Interviewer: What chemical problem does this site on the RNase III domain-containing protein from Penicillium pose?

Designer: A binder must cover exposed leucines and methionines while accommodating the charged side chains around them. Everything said here about binding, structures and outcomes alike, is computed rather than measured.

Interviewer: The target sequence is: MVRQLSLSSEEEVALAQIAGYRFKNKKLLEIAIQSRGSNFLWQGNERLSVLGQTTLTMCIELIGCATGQYKVEMDASRKELASRERLIQLGRNLGLAKFIRLGNSCPGTVAPGQMLSAVQALIAAIYLDSSMDIQQIMHVLNHMGLISGTYDQVLRYVE

The starting design, a 63-residue helical minibinder, is: DDDDDDVDALLDALDAIFNNDDFWDAWDDADGDDGAEKRVKIFREFVRAALKEKGKEHLLEKQ

Predicted structure:
Amino acid sequence: MVRQLSLSSEEEVALAQIAGYRFKNKKLLEIAIQSRGSNFLWQGNERLSVLGQTTLTMCIELIGCATGQYKVEMDASRKELASRERLIQLGRNLGLAKFIRLGNSCPGTVAPGQMLSAVQALIAAIYLDSSMDIQQIMHVLNHMGLISGTYDQVLRYVE
Amino acid sequence: DDDDDDVDALLDALDAIFNNDDFWDAWDDADGDDGAEKRVKIFREFVRAALKEKGKEHLLEKQ
């Protein structure tokens, strides 16, 4: 029996403020905050997390391309901005820990890997919910502090 | 239901694109002064094709 994942209205508002994005289909949000090993979903947020890591990398490369970076600079920027340690710290600073659903065998604090997975899964969930709208995801990443304001140079190519 | 099918189609499409060597070859080849414009167009092309194959191209309409 899959336990129903319910977000309270307060939780939805708080998460929307954290992301700067209001979900149209909150099922994606509910999956994104579920750690692997919980009894609510088969893999939890693992698939979304993998997609979110690549989505973030793609966005960083778009910004580098738009701002005239060469491949070496883009690689360095990607490694710095999408690093495990940075994403975990940003997730903690955003206050995501209290929303992350843990498994029965992992009560207590959110582990670093669980925080990383949730941050990356949230990125993918937003991107998918926006129907892969590059402008929307760039604004969200900037709002969350994951990228700087120079992403506006990418927006000239988005319709 | 239909909403679940739409979520699955979006997930499968993005996953298929990110695992497609042709996409990454085109992405990596899009450099130079207009590289960002080329990459946006390349990504949009692959997304549309992946969703069209699933009969879900309409999910890209912003309205």

Each variant is compared with the incumbent, the best design so far. How does the binder fare with L14F, E37K and R44M?

Designer: It underperforms in silico. In binder helix 1, position 14 trades target Y127 for M132. In helix 3, K37 adds a hydrogen bond to target Y157's backbone, and position 44 shifts from target V158 to M132. Binder L59 loses its backbone hydrogen bond to target S131. No mutation can be singled out.

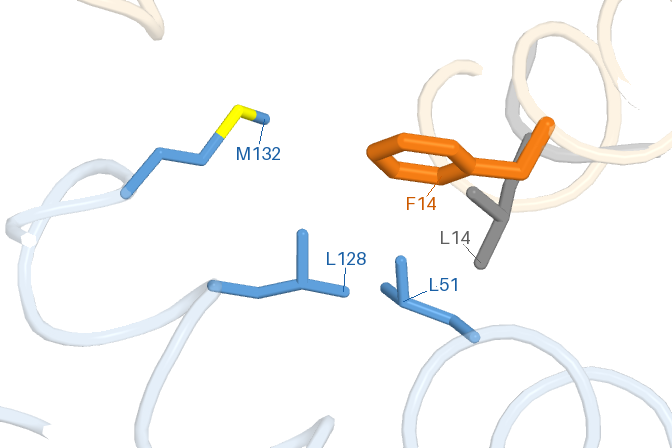
L14F near target L51, L128 and M132, with the old side chain gray, the new one orange and target residues blue. In every panel, a dashed line is a polar contact in that particular model; the text counts only contacts that most of the models share.

Interviewer: What about L14Q with R44E?

Designer: Predicted affinity falls sharply, and no reliable pose emerges. Binder L14 lies against target L51, Y127 and L128, where a polar amide probably fits poorly, though position 44 also reverses its charge.

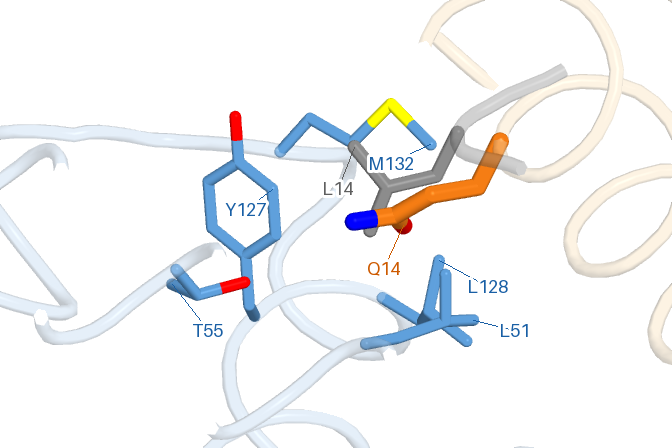
L14Q with target L51, Y127, L128 and M132.

Interviewer: And F43W, L59V and L60R?

Designer: The modelled interaction gets much weaker, with no convincing placement. Binder F43 nestles among target M58, Y127 and M132, where tryptophan may be too bulky. The helix 4 mutations, beside target S131, could also contribute.

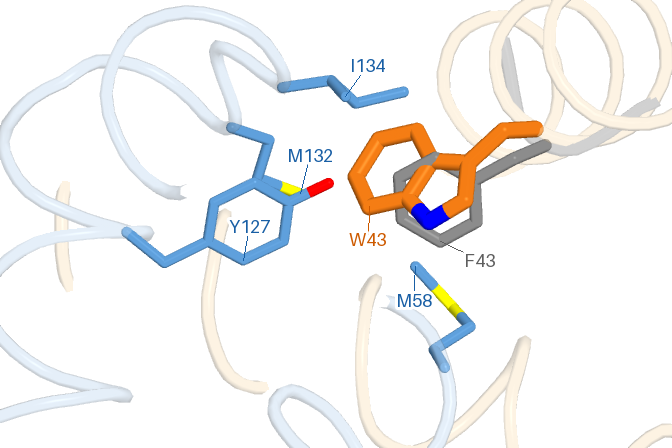
F43W overlaid on the incumbent's pose, with target M58, Y127 and M132.

Interviewer: Suppose we take L11E, L14M and L59H?

Designer: That variant underperforms badly in silico, and its position is uncertain. Binder L11 covers target L48 and L128, and burying a carboxylate there would be costly. Methionine at 14 is a milder change, but neither it nor H59 is isolated.

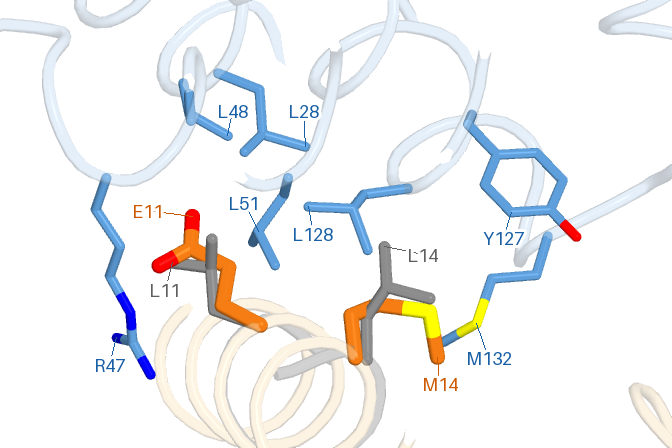
L11E and L14M overlaid on the incumbent's pose, with target L48, L51 and L128.

Interviewer: How about L11D and V40Q?

Designer: Predicted affinity decreases steeply, leaving no trustworthy pose. Both mutations put polar groups at greasy contacts: binder 11 against target leucines, and binder 40, in helix 3, against target L62 and I134.

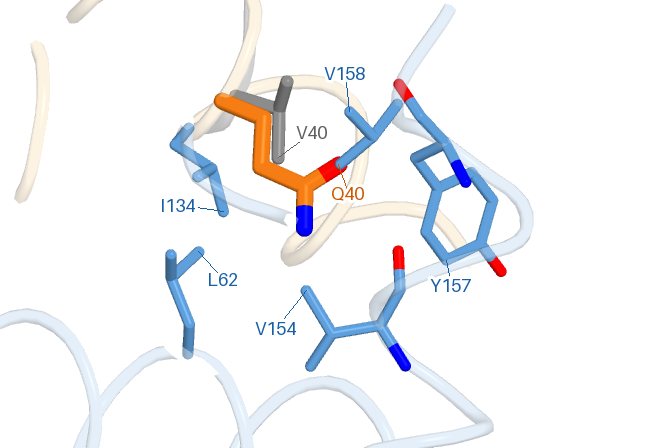
V40Q overlaid on the incumbent's pose, with target L62 and I134.

Interviewer: What comes of D15Q, F18Y and L59H?

Designer: A large fall in predicted affinity, without a dependable structure. Glutamine cannot keep binder D15's salt bridge to target R47. Binder F18, which rests on target L51, T54 and M58, gains a hydroxyl, and L59 changes too, so the cause is unresolved.

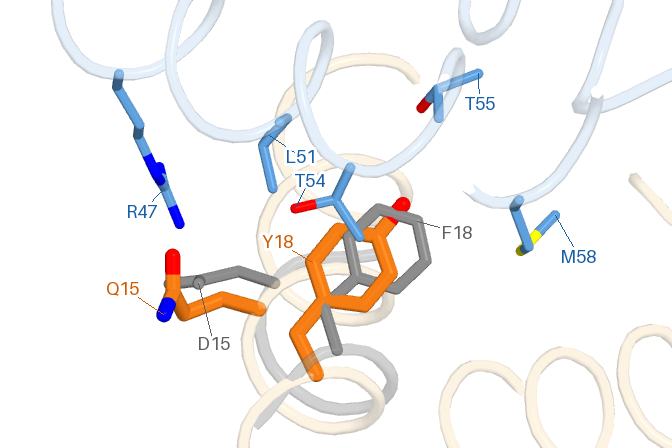
F18Y and D15Q overlaid on the incumbent's pose, with target R47, L51, T54 and M58.

Interviewer: And L11W with K62N?

Designer: The modelled interaction becomes far weaker, and the binder has no settled placement. Tryptophan may overfill the space by target L48 and L128, suggesting that size matters at 11 alongside polarity. Asparagine also forfeits binder K62's salt bridge to target D133.

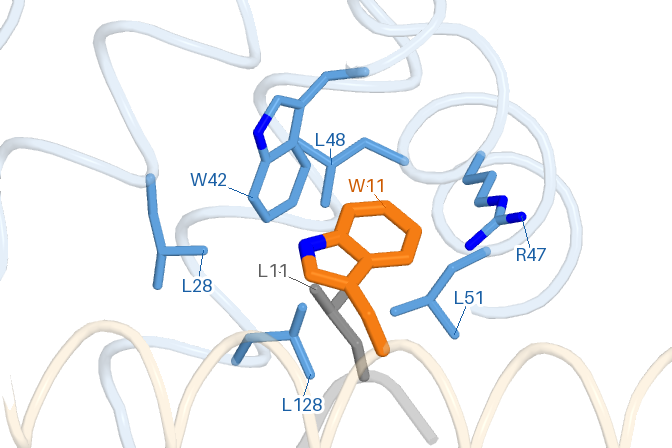
L11W with target L28, R47, L48 and L128.

Interviewer: What do F23I and A36V do?

Designer: Predicted affinity decreases. Binder 23, in helix 2, loses its light touch on target M58. In helix 3, position 36 keeps target C65 but exchanges A66 and Y157 for E61 and L62. Binder W27 and F43 also lose some packing, so the helices may sit differently.

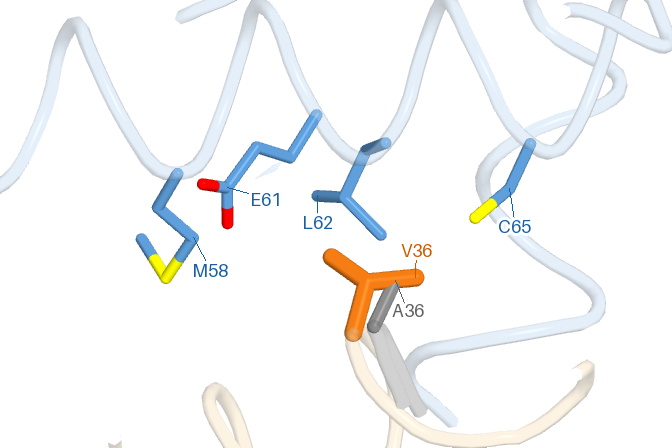
A36V with target M58, E61, L62 and C65.

Interviewer: Where do L14A, D15E and R39Y lead?

Designer: To a much weaker modelled interaction and no credible pose. Alanine at binder 14 would leave target L51 less covered. E15 keeps its charge but lengthens the reach toward target R47, while Y39 replaces an arginine lying along target L62 and C65. Any could matter.

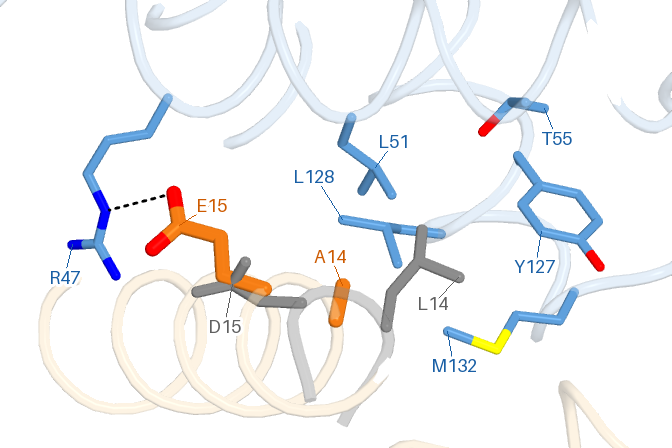
L14A and D15E with target R47, L51, Y127 and L128.

Interviewer: What about D4E, F18Y and E61D?

Designer: This variant outperforms in silico and becomes the incumbent. Binder Y18 moves from packing on target L51, T54 and M58 to V50, and hydrogen-bonds to L51's backbone. Binder loop position 61, previously unengaged, makes a backbone hydrogen bond with target S131. E4 still touches target K27, without the salt bridge. Credit is shared, but tyrosine at 18 is evidently acceptable in this combination.

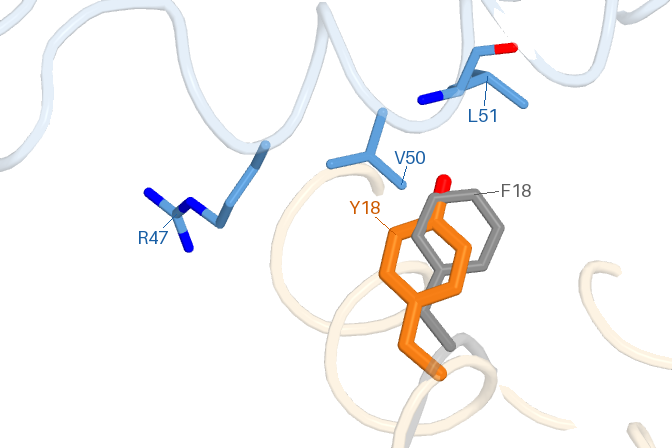
F18Y with target R47, V50 and L51.

Interviewer: How do A36R and R39K fare on that background?

Designer: Predicted affinity rises, and both are carried forward. Binder A36 touches target E61 and L62, whereas arginine reaches M74 and forms salt bridges with E61 and D75, despite the like charge of nearby K71. Binder 39 goes from grazing target M58 and E61 to packing on both, with a salt bridge to E61. Matching these acidic residues plausibly helps.

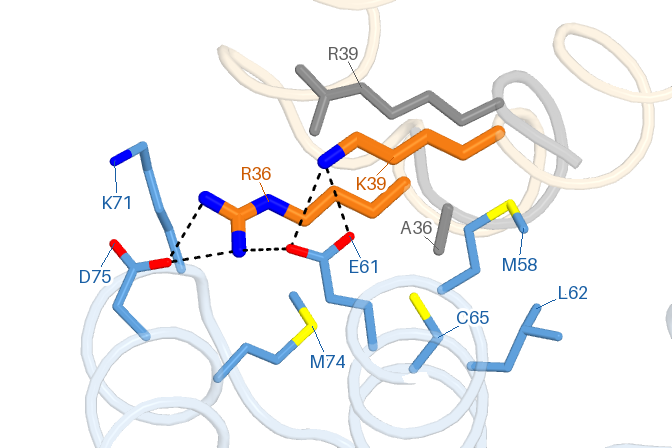
A36R and R39K with target M58, E61, K71, M74 and D75.

Interviewer: And V7A, R36A and F43L?

Designer: The modelled interaction gets stronger, making this the incumbent. Binder 36 gives up its salt bridges, so they appear dispensable, and escapes target K71. L43 keeps target L51 and M132 while swapping T54 for M58. Binder 7 retains only target L28, and binder L11 picks up I31. Smaller side chains may let the helices settle better, though none is tested alone.

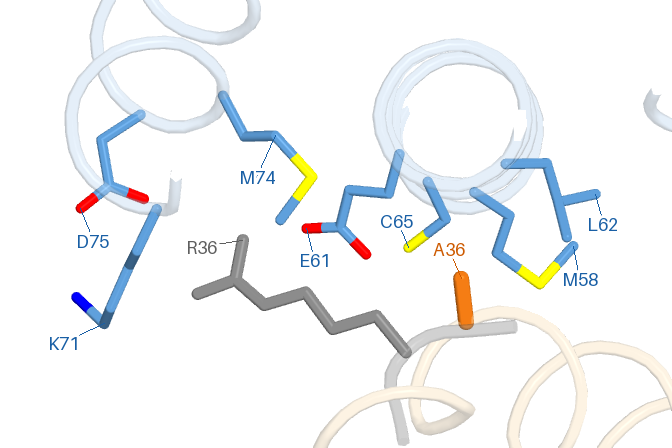
R36A with target E61, L62, K71 and D75.

Interviewer: What follows from D15Q, W27V and L60S?

Designer: Predicted affinity falls a long way. Binder 15 loses its salt bridge and only brushes target R47. V27, in helix 2, no longer reaches target T54 and M58. S60 loses target M132 and merely skims S131. Separate parts of the interface give way together, and the incumbent stays.

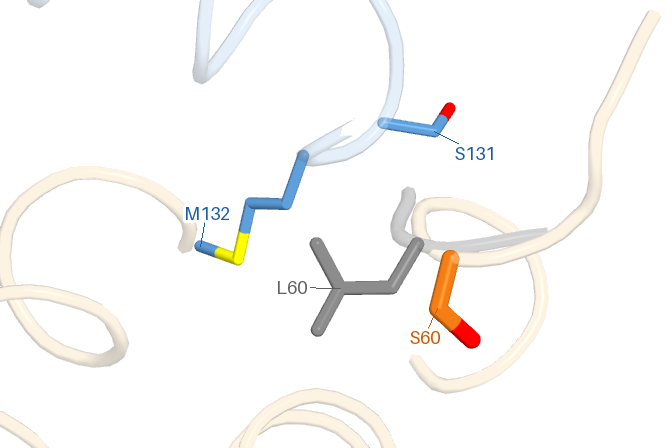
L60S with target S131 and M132.

Interviewer: What about L10F, N20S and D29G?

Designer: Predicted affinity holds about level, so they are not kept. In binder helix 1, F10 covers target L28 and L128 just as leucine does. Binder 20 and 29 make no lasting contact before or after. Binder D12's salt bridge to target R47 disappears at little apparent cost.

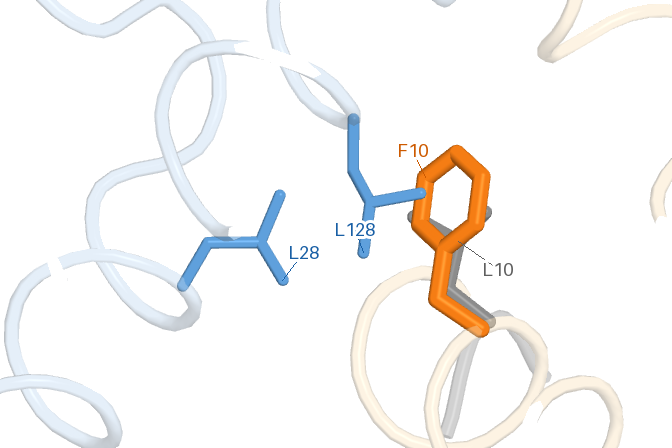
L10F with target L28 and L128.

Interviewer: And L10F with E37L?

Designer: The modelled interaction is essentially unchanged, and the incumbent remains. Binder F10 covers the same leucines, and D12's salt bridge again goes. Binder 37 moves from glancing contact to packing on target Y157 and V158, yet that brings no evident gain.

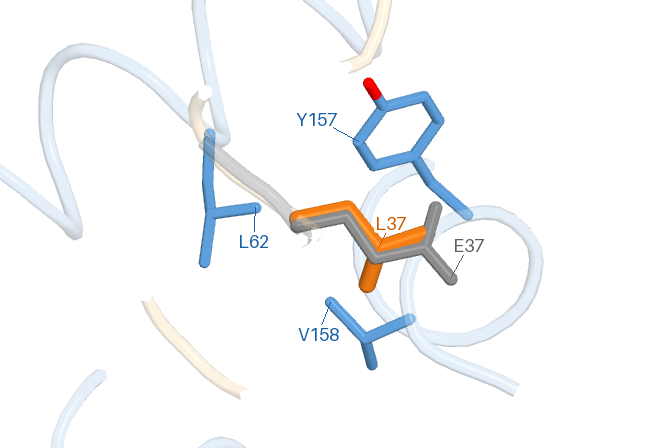
E37L with target L62, Y157 and V158.

Interviewer: How about Y18F and D61L?

Designer: It performs about equally in silico and is not adopted. Binder F18 packs on target V50 and L51, dropping the hydrogen bonds to the R47 and L51 backbone. Binder 61 loses its bond to target S131. Those bonds seem optional, perhaps offset by packing, since binder L14 gains target R47 and L48.

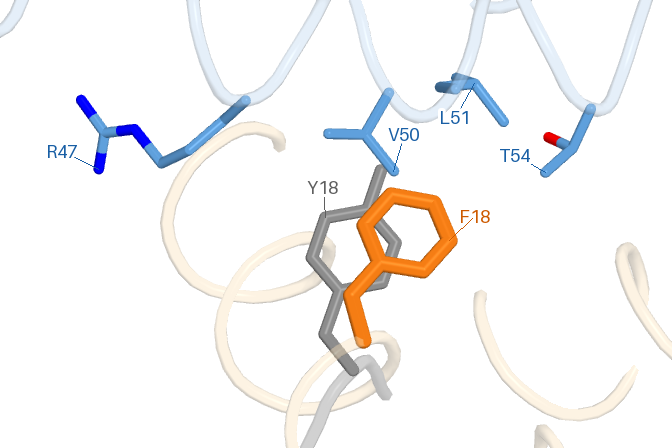
Y18F with target R47, V50 and L51.

Interviewer: Which design comes out best overall?

Designer: The one carrying D4E, V7A, F18Y, R39K, F43L and E61D. It far outperforms the start in silico, with a confidently predicted interface.

Its sequence is: DDDEDDADALLDALDAIYNNDDFWDAWDDADGDDGAEKKVKILREFVRAALKEKGKEHLLDKQ

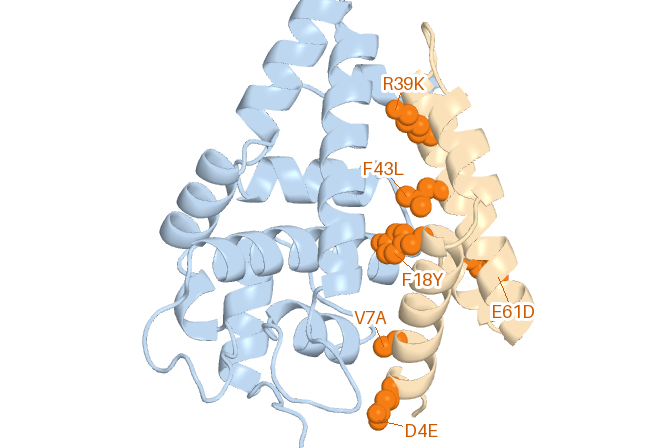
The final complex, with the target pale blue, the binder pale orange and side chains that differ from the start as orange spheres.

Interviewer: What does this target want from a binder?

Designer: Since mutations come in groups, these preferences are inferences. The predictions favor leucines at binder 11 and 14, over target L48 and L51, and an aspartate at 15 facing target R47. Binder 18 takes tyrosine or phenylalanine, and 10 takes leucine or phenylalanine. They favor W27 over target T54 and M58, and compact nonpolar residues at 40 and 43 against target M58, L62 and M132, with L60 also on M132. Alanines at binder 7 and 36 and lysine at 39 accompany the best result, as do L59 by target S131 and K62 paired with target D133.

The predictions disfavor acids at binder 11, glutamine at 14, 15 or 40, tryptophan at 11 or 43, and shrinking 14, 27 or 60. Above all, they favor well-fitted nonpolar side chains at the center, with complementary charges at the rim.